# Replacements on a nanobody that covers a helical face of a DUF4192 family protein

What does the binder cover? It sits on a mostly helical surface whose middle is greasy, lined with leucine, methionine, isoleucine and aromatic side chains. Charge lies around it: a lysine on one side, glutamates on another. The target is a DUF4192 family protein from Tessaracoccus antarcticus, and the binder is a nanobody that reaches it with all three of its variable loops (CDRs).

The structures and binding effects described here are plausible, but all are computed predictions and none has been measured.

Target sequence: MLLSRHVACDDQPGSDPTELALLLQDEELFGEVLAQLSTSSAERLRPRLAAARRVSDDTVAPNVLALLVLACWLDGEGAQQSDCLGQLESLDPCHPLMPLLVAMHHKAAPPGIWDL

Starting nanobody sequence: QVQLVESGGGSVQAGGSLRLSCVASGDIRSIKNMGWFRQAPGKEREGVAALNTVFDVTYYADSVKGRFTVSLDNAKNTVYLQMNSLKPEDTALYYCAASTRYPEGPLKPSKYDYWGQGTQVTVSA

Co-folded model of the target and the binder:
């Protein structure tokens, strides 16, 4: 329910960045947001993830950053992608998605490959 | 819609090598990850090695790093597990698995939708 307000519903007023950051600590909800990210959804989701990052402490930020890196890559925001990846590497170099996120950066693959 | 068939299991002495094969058929274009899992008697199924088919990223359990190598032959739709320096504790039923999503836990069995029937590997002291 709260995930739908942040992920599935465009421009929902009252969305709380702190609430989203905390929800992403739940493995099931994290996986659901990961599954919803695509070249078509990243435009809407990246700003919400960025807002969640800004309110996240160092223990909460890694999951938010991992999805934000992906969203930036999908949305074509290369500078933000690189910055967020650097932050994630500093905070949690062993994050489960790190190998995938690093590979995306190095291969320079077009984002459309994600949606296949 | 995806079928997976493993082969290559057998018995070897400690220090030996085996190569497992897993042939994928059906709706294989939808596969994002393939992995090898194993289950020893009395233990839970555990991830051994996995490969993301889109970005060619590989993952290994700590217990097999440096000894096992996962690889993919796209022309044959076959994923391999090369197992070197085998130990008795590697004895298990080995399964191939596939996922149509990008799993946040590539070595977690619960993140895989399609499974083979398994192939036995036995390593004697």
């Amino acid at each position: 329910m709260l995930l739908s307000r942040h992920v599935a519903c465009d421009d929902q007023p009252g969305s709380d960045p702190t609430e989203l950051a905390l929800l992403l600590q739940d493995e099931e909800l994290f996986g659901e947001v990961l599954a919803q990210l695509s070249t078509s959804s990243a435009e809407r989701l990246r700003p919400r993830l960025a807002a969640a990052r800004r309110v996240s402490d160092d223990t909460v930020a890694p999951n938010v950053l991992a999805l934000l890196v992906l969203a930036c890559w999908l949305d074509g925001e290369g500078a933000q992608q690189s910055d967020c990846l650097g932050q994630l590497e500093s905070l949690d170099p062993c994050h489960p998605l790190m190998p995938l996120l690093v590979a995306m950066h190095h291969k320079a693959a077009p984002p459309g490959i994600w949606d296949l | 819609q995806v079928q997976l068939v493993e082969s290559g299991g057998g018995s070897v002495q400690a220090g030996g090598s085996l190569r497992l094969s897993c042939v994928a058929s059906g709706d294989i274009r939808s596969i994002k990850n393939m992995g090898w899992f194993r289950q020893a008697p009395g233990k839970e199924r555990e991830g051994v090695a996995a490969l993301n088919t889109v970005f060619d990223v590989t993952y290994y359990a700590d217990s097999v790093k440096g000894r096992f190598t996962v690889s993919l032959d796209n022309a044959k739709n076959t994923v391999y597990l090369q197992m070197n320096s085998l130990k008795p504790e590697d004895t298990a039923l080995y399964y191939c698995a596939a996922s149509t999503r990008y799993p946040e836990g590539p070595l977690k069995p619960s993140k895989y939708d399609y499974w083979g029937q398994g192939t036995q590997v036995t390593v004697s002291a």

Binder residues are numbered sequentially along this chain, not by an antibody scheme.

In the starting model, the binder's F55 (CDR2) fills the greasy centre, against the target's W73, L100, M104, K107, I113 and W114. Beside it, V54 meets I113, D56 pairs with K107, and V57 and Y59 rest on P99. From CDR3, Y102 lies on W114, E104 touches F30 while sitting near the like-charged E27, and K108 and K111 form salt bridges with E27. K32 (CDR1) hydrogen-bonds to the backbone of L116.

Each variant is compared with the parent sequence, meaning the best design so far. A replacement enters the parent only where the text says so.

## R29L

Problem: R29 is a CDR1 residue with no steady contact to the target. What happens if its charged side chain becomes a greasy leucine?

Solution: The predicted effect is neutral, and the parent sequence stays as it is. L29 only grazes the target's L116. Elsewhere, D56 loses its salt bridge with K107 while the backbone of V54 gains a hydrogen bond to that lysine. These shifts may offset each other.

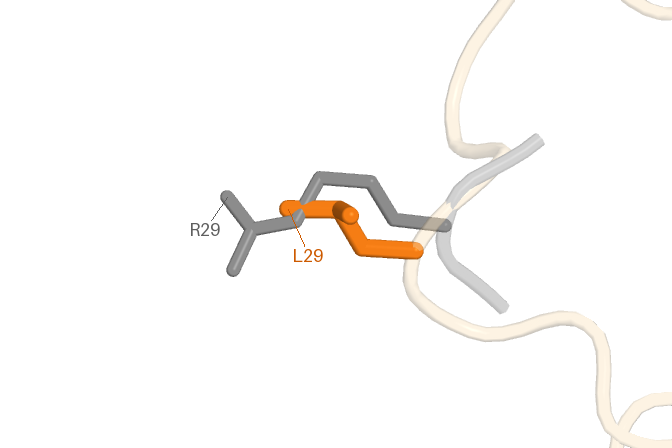
Close-up of R29L, with the old side chain in gray and the new one in orange; no target residue, which would be blue, is close enough to be drawn. The close-ups each come from a single predicted structure, whose polar contacts are dashed; the text goes by what most predictions agree on, which may be fewer bonds.

## S99A

Problem: S99 lies in CDR3 and makes no steady contact. Does the binder need its small polar hydroxyl?

Solution: In silico, S99A performs about as well as the parent sequence, which is kept. A99 has no steady contact either, so a neutral result is unsurprising.

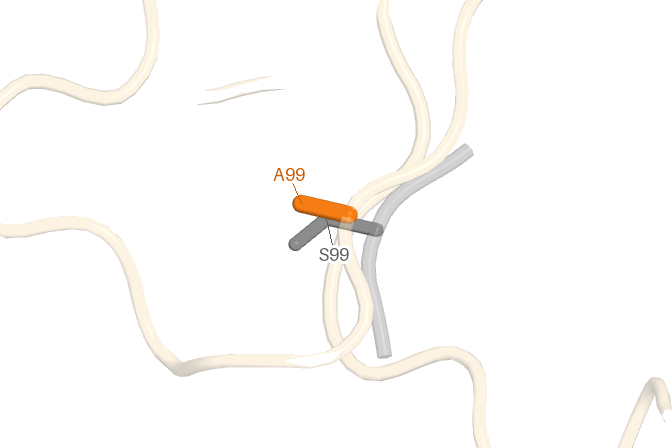
Close-up of S99A, with no target residue close enough to be drawn.

## V54W and E104I

Problem: Two replacements arrive together. V54 (CDR2) rests on the target's I113, and E104 (CDR3) touches F30 with the like-charged E27 close by. Can a large aromatic at 54 and a greasy side chain at 104 serve better?

Solution: The pair strongly underperforms in silico and is dropped. The model gives no trustworthy placement, so new contacts cannot be read. Tryptophan may be too bulky for the place valine holds, but the test cannot divide the blame.

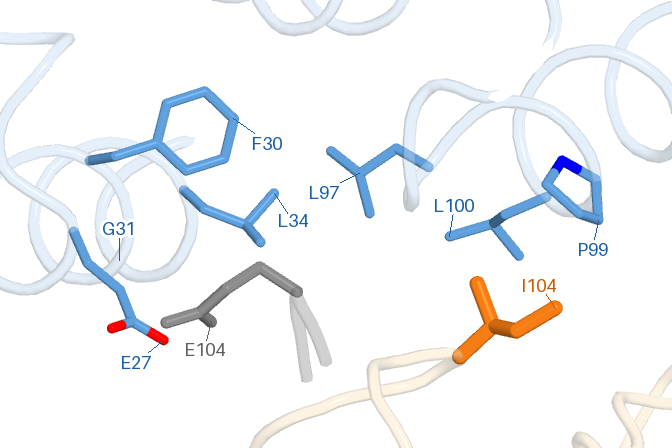
Close-up of E104I, laid onto the earlier design's pose, with target residues E27, F30, G31, L34, L97, P99 and L100.

## F55Y and Y59W

Problem: Both residues are in CDR2. F55 is buried among W73, L100, M104, K107, I113 and W114 of the target, while Y59 rests on P99. What if F55 gains a hydroxyl and Y59 becomes a larger aromatic?

Solution: The predicted effect is negative, and the parent sequence stands. The variant's pose is too uncertain to show new contacts. A polar hydroxyl in greasy surroundings is one possible cause, though the two replacements are not separated here.

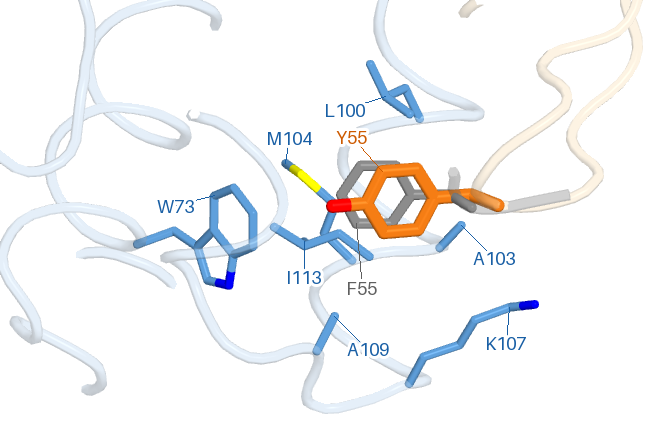
Close-up of F55Y, with target residues W73, L100, A103, M104, K107, A109 and I113.

## E104V

Problem: E104 touches F30 but sits near E27, another acid. Does replacing it alone with a neutral, greasy valine help?

Solution: No: E104V underperforms in silico and is not carried forward. V104 still packs against F30 and adds P96, so the contacts do not explain the loss. Relieving the apparent charge clash is evidently not enough.

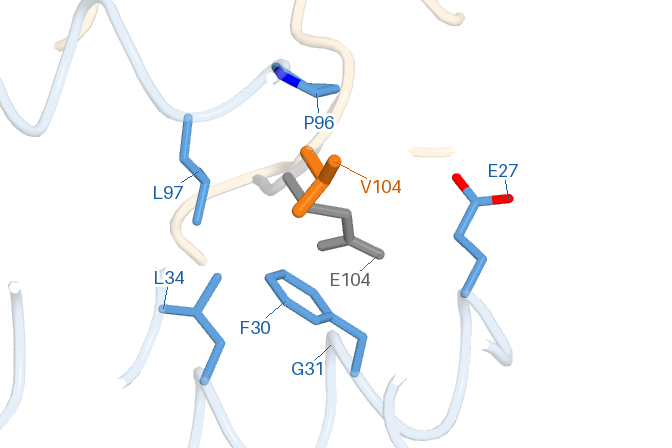
Close-up of E104V, with target residues E27, F30, G31, L34, P96 and L97.

## P103A

Problem: P103, next to E104 in CDR3, only brushes the target's L97. What does trimming it to alanine do?

Solution: The predicted effect is positive, and P103A joins the parent sequence. A103 itself makes only slight contact with L34 and L97, but its neighbour E104 now packs on P96 and L97 too. The smaller side chain may let that neighbour sit closer.

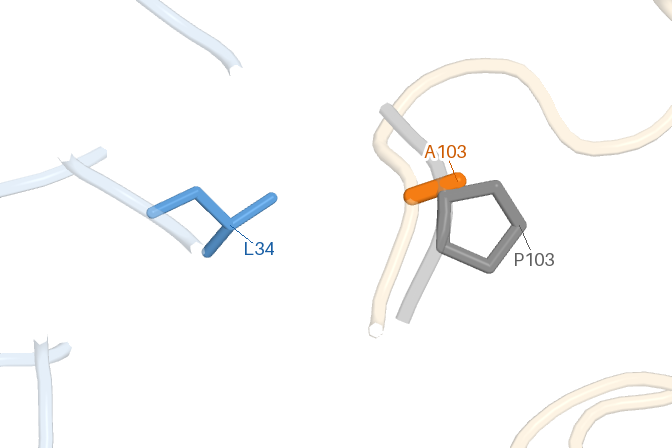
Close-up of P103A, with target residue L34.

## Y59N and Y102E

Problem: Y59 rests on P99. In the updated parent, Y102 (CDR3) packs on L34 and W114, and its side chain hydrogen-bonds to the backbone of W114. Can both aromatics give way, one to a polar asparagine and the other to an acid?

Solution: This pair strongly underperforms in silico, so the parent sequence is unchanged. No reliable pose emerges. Giving up two aromatic rings, and placing a charge beside greasy residues, plausibly hurts, but the share of each replacement is unknown.

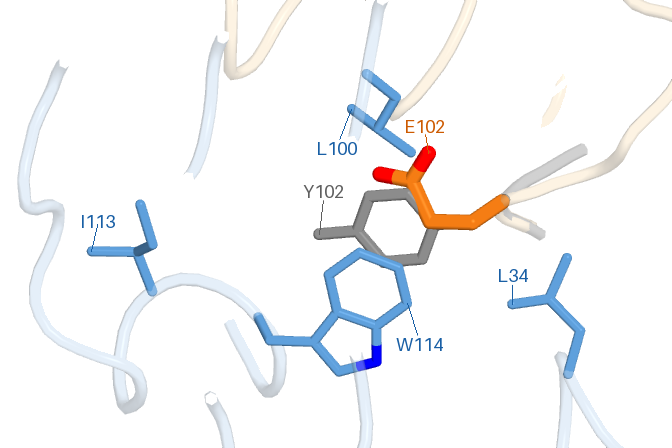
Close-up of Y102E, with target residues L34, L100, I113 and W114.

## E104L

Problem: E104 now packs on F30, P96 and L97, still near E27. Would leucine, larger than valine and fully greasy, suit these neighbours?

Solution: The predicted effect is strongly negative, and E104 stays. L104 keeps the same packing partners, and F55 even gains A103. The listed contacts therefore give no reason for the drop; they show only that greasy contact does not replace whatever the glutamate provides.

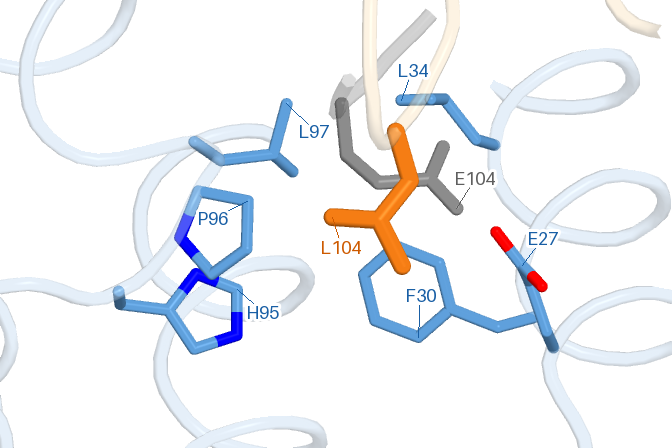
Close-up of E104L, with target residues E27, F30, L34, H95, P96 and L97.

## Y102M

Problem: Y102 packs on L34 and W114 and hydrogen-bonds to the backbone of W114. Is a long, flexible, greasy methionine an adequate stand-in?

Solution: Y102M falls far behind the parent sequence in silico and is rejected. The model finds no dependable pose. Methionine has neither the aromatic ring nor the hydroxyl, and the loss of either could matter.

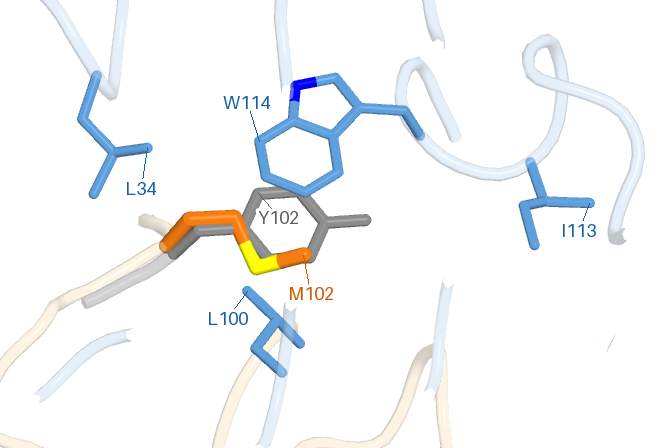
Close-up of Y102M, with target residues L34, L100, I113 and W114.

## G105H

Problem: G105 in CDR3 has no side chain and no steady contact. Can histidine use the space?

Solution: It can, according to the model: G105H outperforms the parent sequence in silico and is carried forward beside P103A. H105 packs on the target's P96, and V57 gains contact with L100. The likely reason is simple, since a ring now covers surface that glycine left bare.

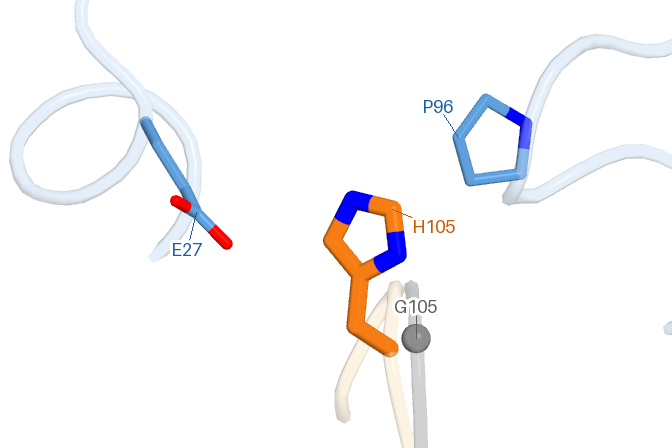
Close-up of G105H, with target residues E27 and P96.

## Y102L

Problem: Y102 still packs on L34 and W114 and hydrogen-bonds to the backbone of W114. Does leucine, compact and greasy, hold the spot?

Solution: The predicted effect is strongly negative, so tyrosine remains. L102 packs on L34, W114 and also L100, yet the hydrogen bond is gone. K32 partly steps in, packing on W114 and bonding to its backbone, and N52 reaches L100. Meanwhile F55 loses I113, Y59 loses P99 and E104 loses P96. Greasy contact alone seems a poor substitute for a ring with a hydroxyl.

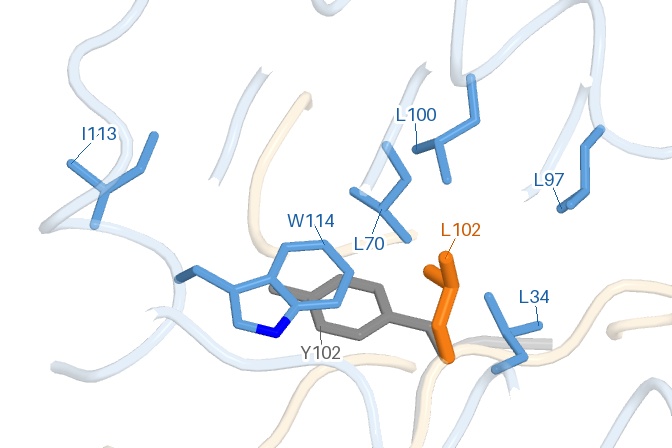
Close-up of Y102L, with target residues L34, L70, L97, L100, I113 and W114.

## D56Y

Problem: D56 in CDR2 forms a salt bridge with the target's K107. Could an uncharged aromatic do more?

Solution: D56Y underperforms in silico, and the parent sequence is retained. Y56 finds no steady contact, while F55 loses W114, V57 loses L100 and Y102 loses L34. Losing the opposite charge is a likely factor, although R29L broke the same salt bridge at no predicted cost.

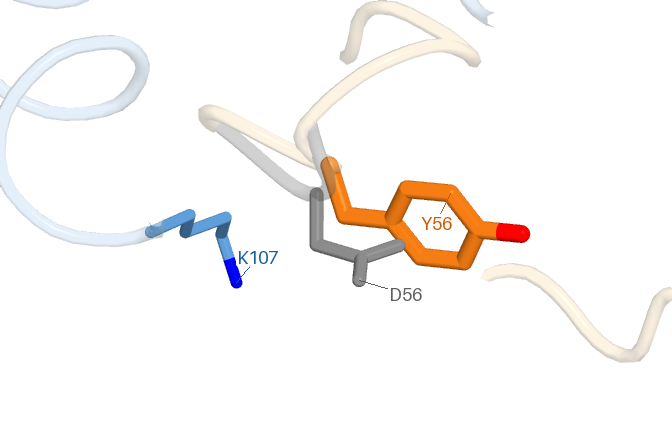
Close-up of D56Y, with target residue K107.

## K32P and A103V

Problem: K32 (CDR1) now makes only slight contact with W114 and L116, and A103 (CDR3) barely meets L34 and L97. What if the lysine becomes proline and the alanine grows to valine?

Solution: Together they have a positive predicted effect, and both enter the parent sequence beside G105H. P32 packs on L116, while V103 still touches L34 and L97 only lightly. Y102 also reaches L116, N52 reaches L100 and K111 packs on E27, though E104 loses P96. Swapping a charge for a greasy side chain near L116 may help, but the credit cannot be split.

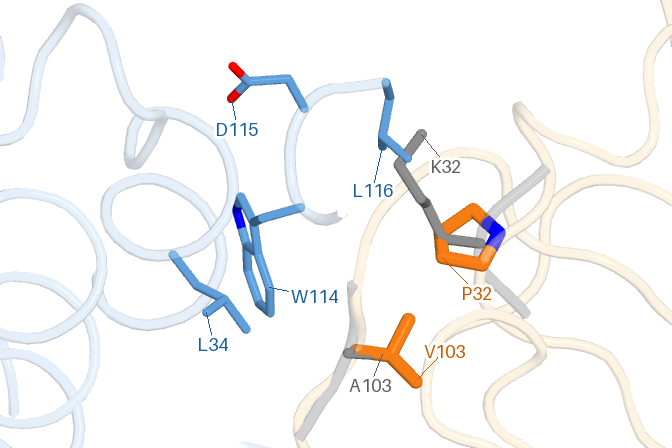
Close-up of K32P and A103V, with target residues L34, W114, D115 and L116.

## F55W and D56G

Problem: F55 fills the greasy centre formed by W73, L100, M104, K107, I113 and W114, and D56 pairs with K107. Can a larger aromatic at 55 make up for glycine at 56?

Solution: The pair strongly underperforms in silico and is set aside. W55 keeps the central packing except for W114, and its backbone hydrogen-bonds to K107; G56 touches nothing steadily. K108 packs on E27, but P32 loses L116, N52 loses L100 and Y102 loses its hydrogen bond. Tryptophan's bulk and the missing acid are both suspects.

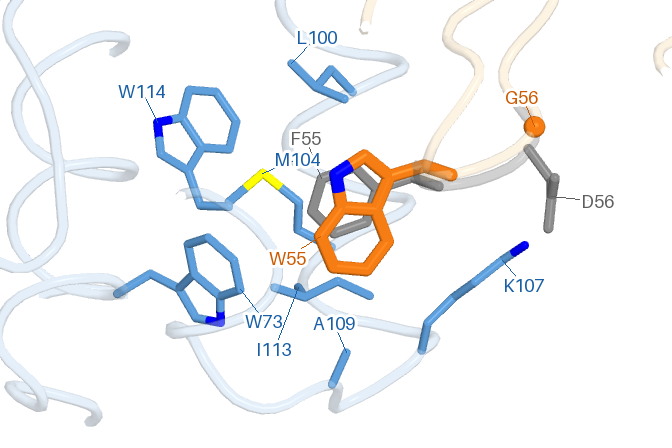
Close-up of F55W and D56G, with target residues W73, L100, M104, K107, A109, I113 and W114.

## E104F

Problem: E104 packs on F30 and L97, near the like-charged E27. Can a broad aromatic ring finally take its place?

Solution: The predicted effect is negative, and glutamate stays. F104 packs widely, on E27, F30, H95, P96 and L97. The backbone of F55 also bonds to K107, and K111 gains a salt bridge with E28 while losing its packing on E27. More contact accompanies a worse result, which the contacts leave unexplained.

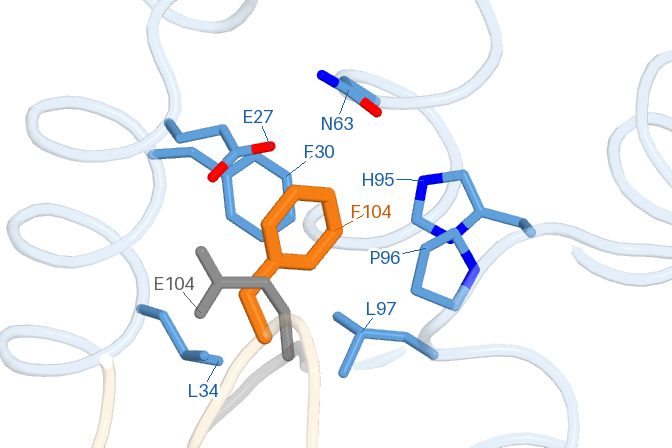
Close-up of E104F, with target residues E27, F30, L34, N63, H95, P96 and L97.

## Y102S

Problem: Y102 now packs on L34, W114 and L116, with its hydrogen bond to the backbone of W114. Is a small side chain with a hydroxyl sufficient?

Solution: Y102S lags far behind the parent sequence in silico and is discarded. S102 packs only on W114, without the hydrogen bond. S30 gains one to the backbone of L116, but P32 loses L116, R101 loses its salt bridge with E32 and K111 loses its packing on E27. Serine is probably too small to do the ring's work.

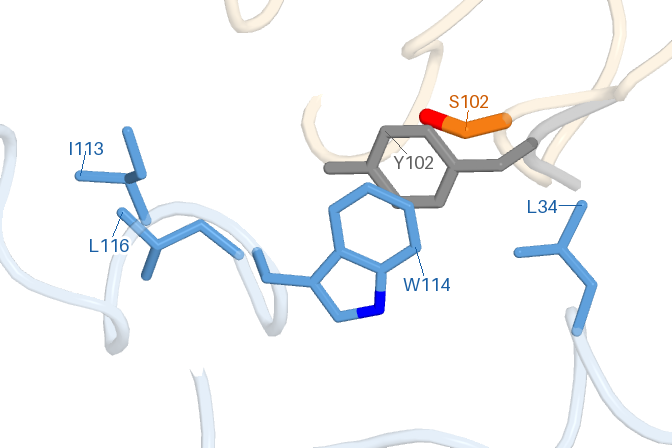
Close-up of Y102S, with target residues L34, I113, W114 and L116.

## N52S

Problem: N52 in CDR2 packs on the target's L100. Does a shorter polar residue suffice?

Solution: N52S underperforms in silico, so asparagine is kept. S52 just grazes L100, and V57 loses its contact with the same leucine. The smaller side chain probably leaves L100 less well covered.

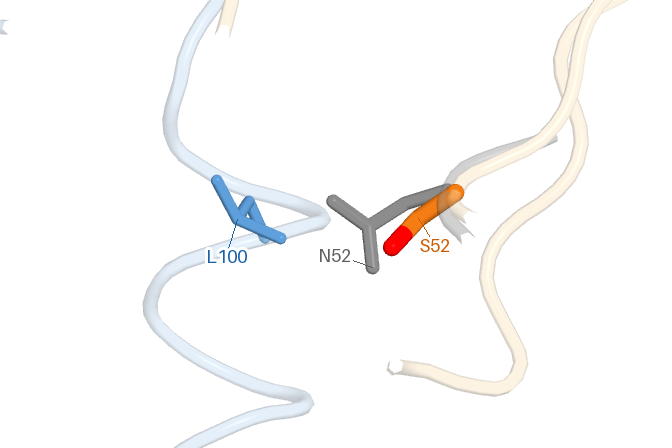
Close-up of N52S, with target residue L100.

## F55Y

Problem: F55 still packs on W73, L100, M104, K107, I113 and W114. What does adding a hydroxyl do when nothing else changes?

Solution: The predicted effect is strongly negative, and F55 remains. The model offers no reliable pose, so the new contacts are unknown. A polar group among mostly greasy neighbours is the likeliest problem, and here no second replacement clouds the reading.

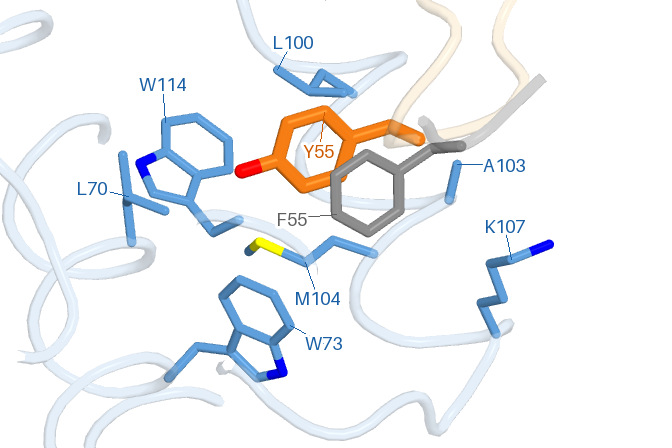
Close-up of F55Y, laid onto the earlier design's pose, with target residues L70, W73, L100, A103, M104, K107 and W114.

## The final design

The overall best is the parent sequence after K32P and A103V. Relative to the starting nanobody it carries K32P, P103V and G105H, and it strongly outperforms that start in silico, with a confidently modelled interface.

Final nanobody sequence: QVQLVESGGGSVQAGGSLRLSCVASGDIRSIPNMGWFRQAPGKEREGVAALNTVFDVTYYADSVKGRFTVSLDNAKNTVYLQMNSLKPEDTALYYCAASTRYVEHPLKPSKYDYWGQGTQVTVSA

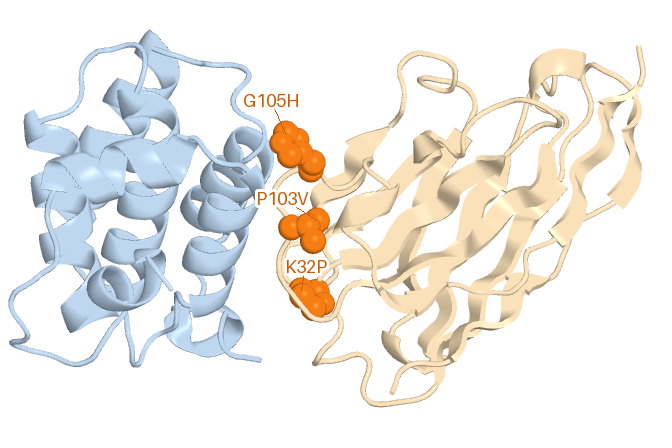
The whole final complex, with the target in pale blue, the binder in pale orange and the side chains that differ from the start as orange spheres.

## What this target wants from a binder

Which positions carry the interface? The predictions favor F55 first. The greasy centre around W73, L100, M104, I113 and W114 wants a phenylalanine: adding only a hydroxyl is strongly unfavorable, and tryptophan fails too, though only alongside D56G.

Position 102 wants tyrosine. Methionine, leucine and serine each fail alone, and glutamate fails alongside Y59N, which suggests that ring and hydroxyl are needed together.

Position 104 favors glutamate, despite E27 nearby. Valine, leucine and phenylalanine all do worse alone, as does isoleucine paired with V54W, so greasy contact there is a misleading guide.

Around this core, an acid at 56 suits K107, though its salt bridge is not always decisive. Asparagine at 52 covers L100 better than serine. Histidine at 105 is favored for its reach to P96. At 103, alanine improves on proline; valine there and proline at 32 are favored only as a pair.

V54 and Y59 were changed only in combination, so their own needs remain open. The basic residues R101, K108 and K111 match the acids E32 and E27 but were never replaced. Positions 29 and 99, away from steady contact, tolerate the changes tried.

What should a designer avoid? The predictions argue against polar additions in the greasy centre, against losing the tyrosine at 102, and against judging a replacement by the amount of contact alone.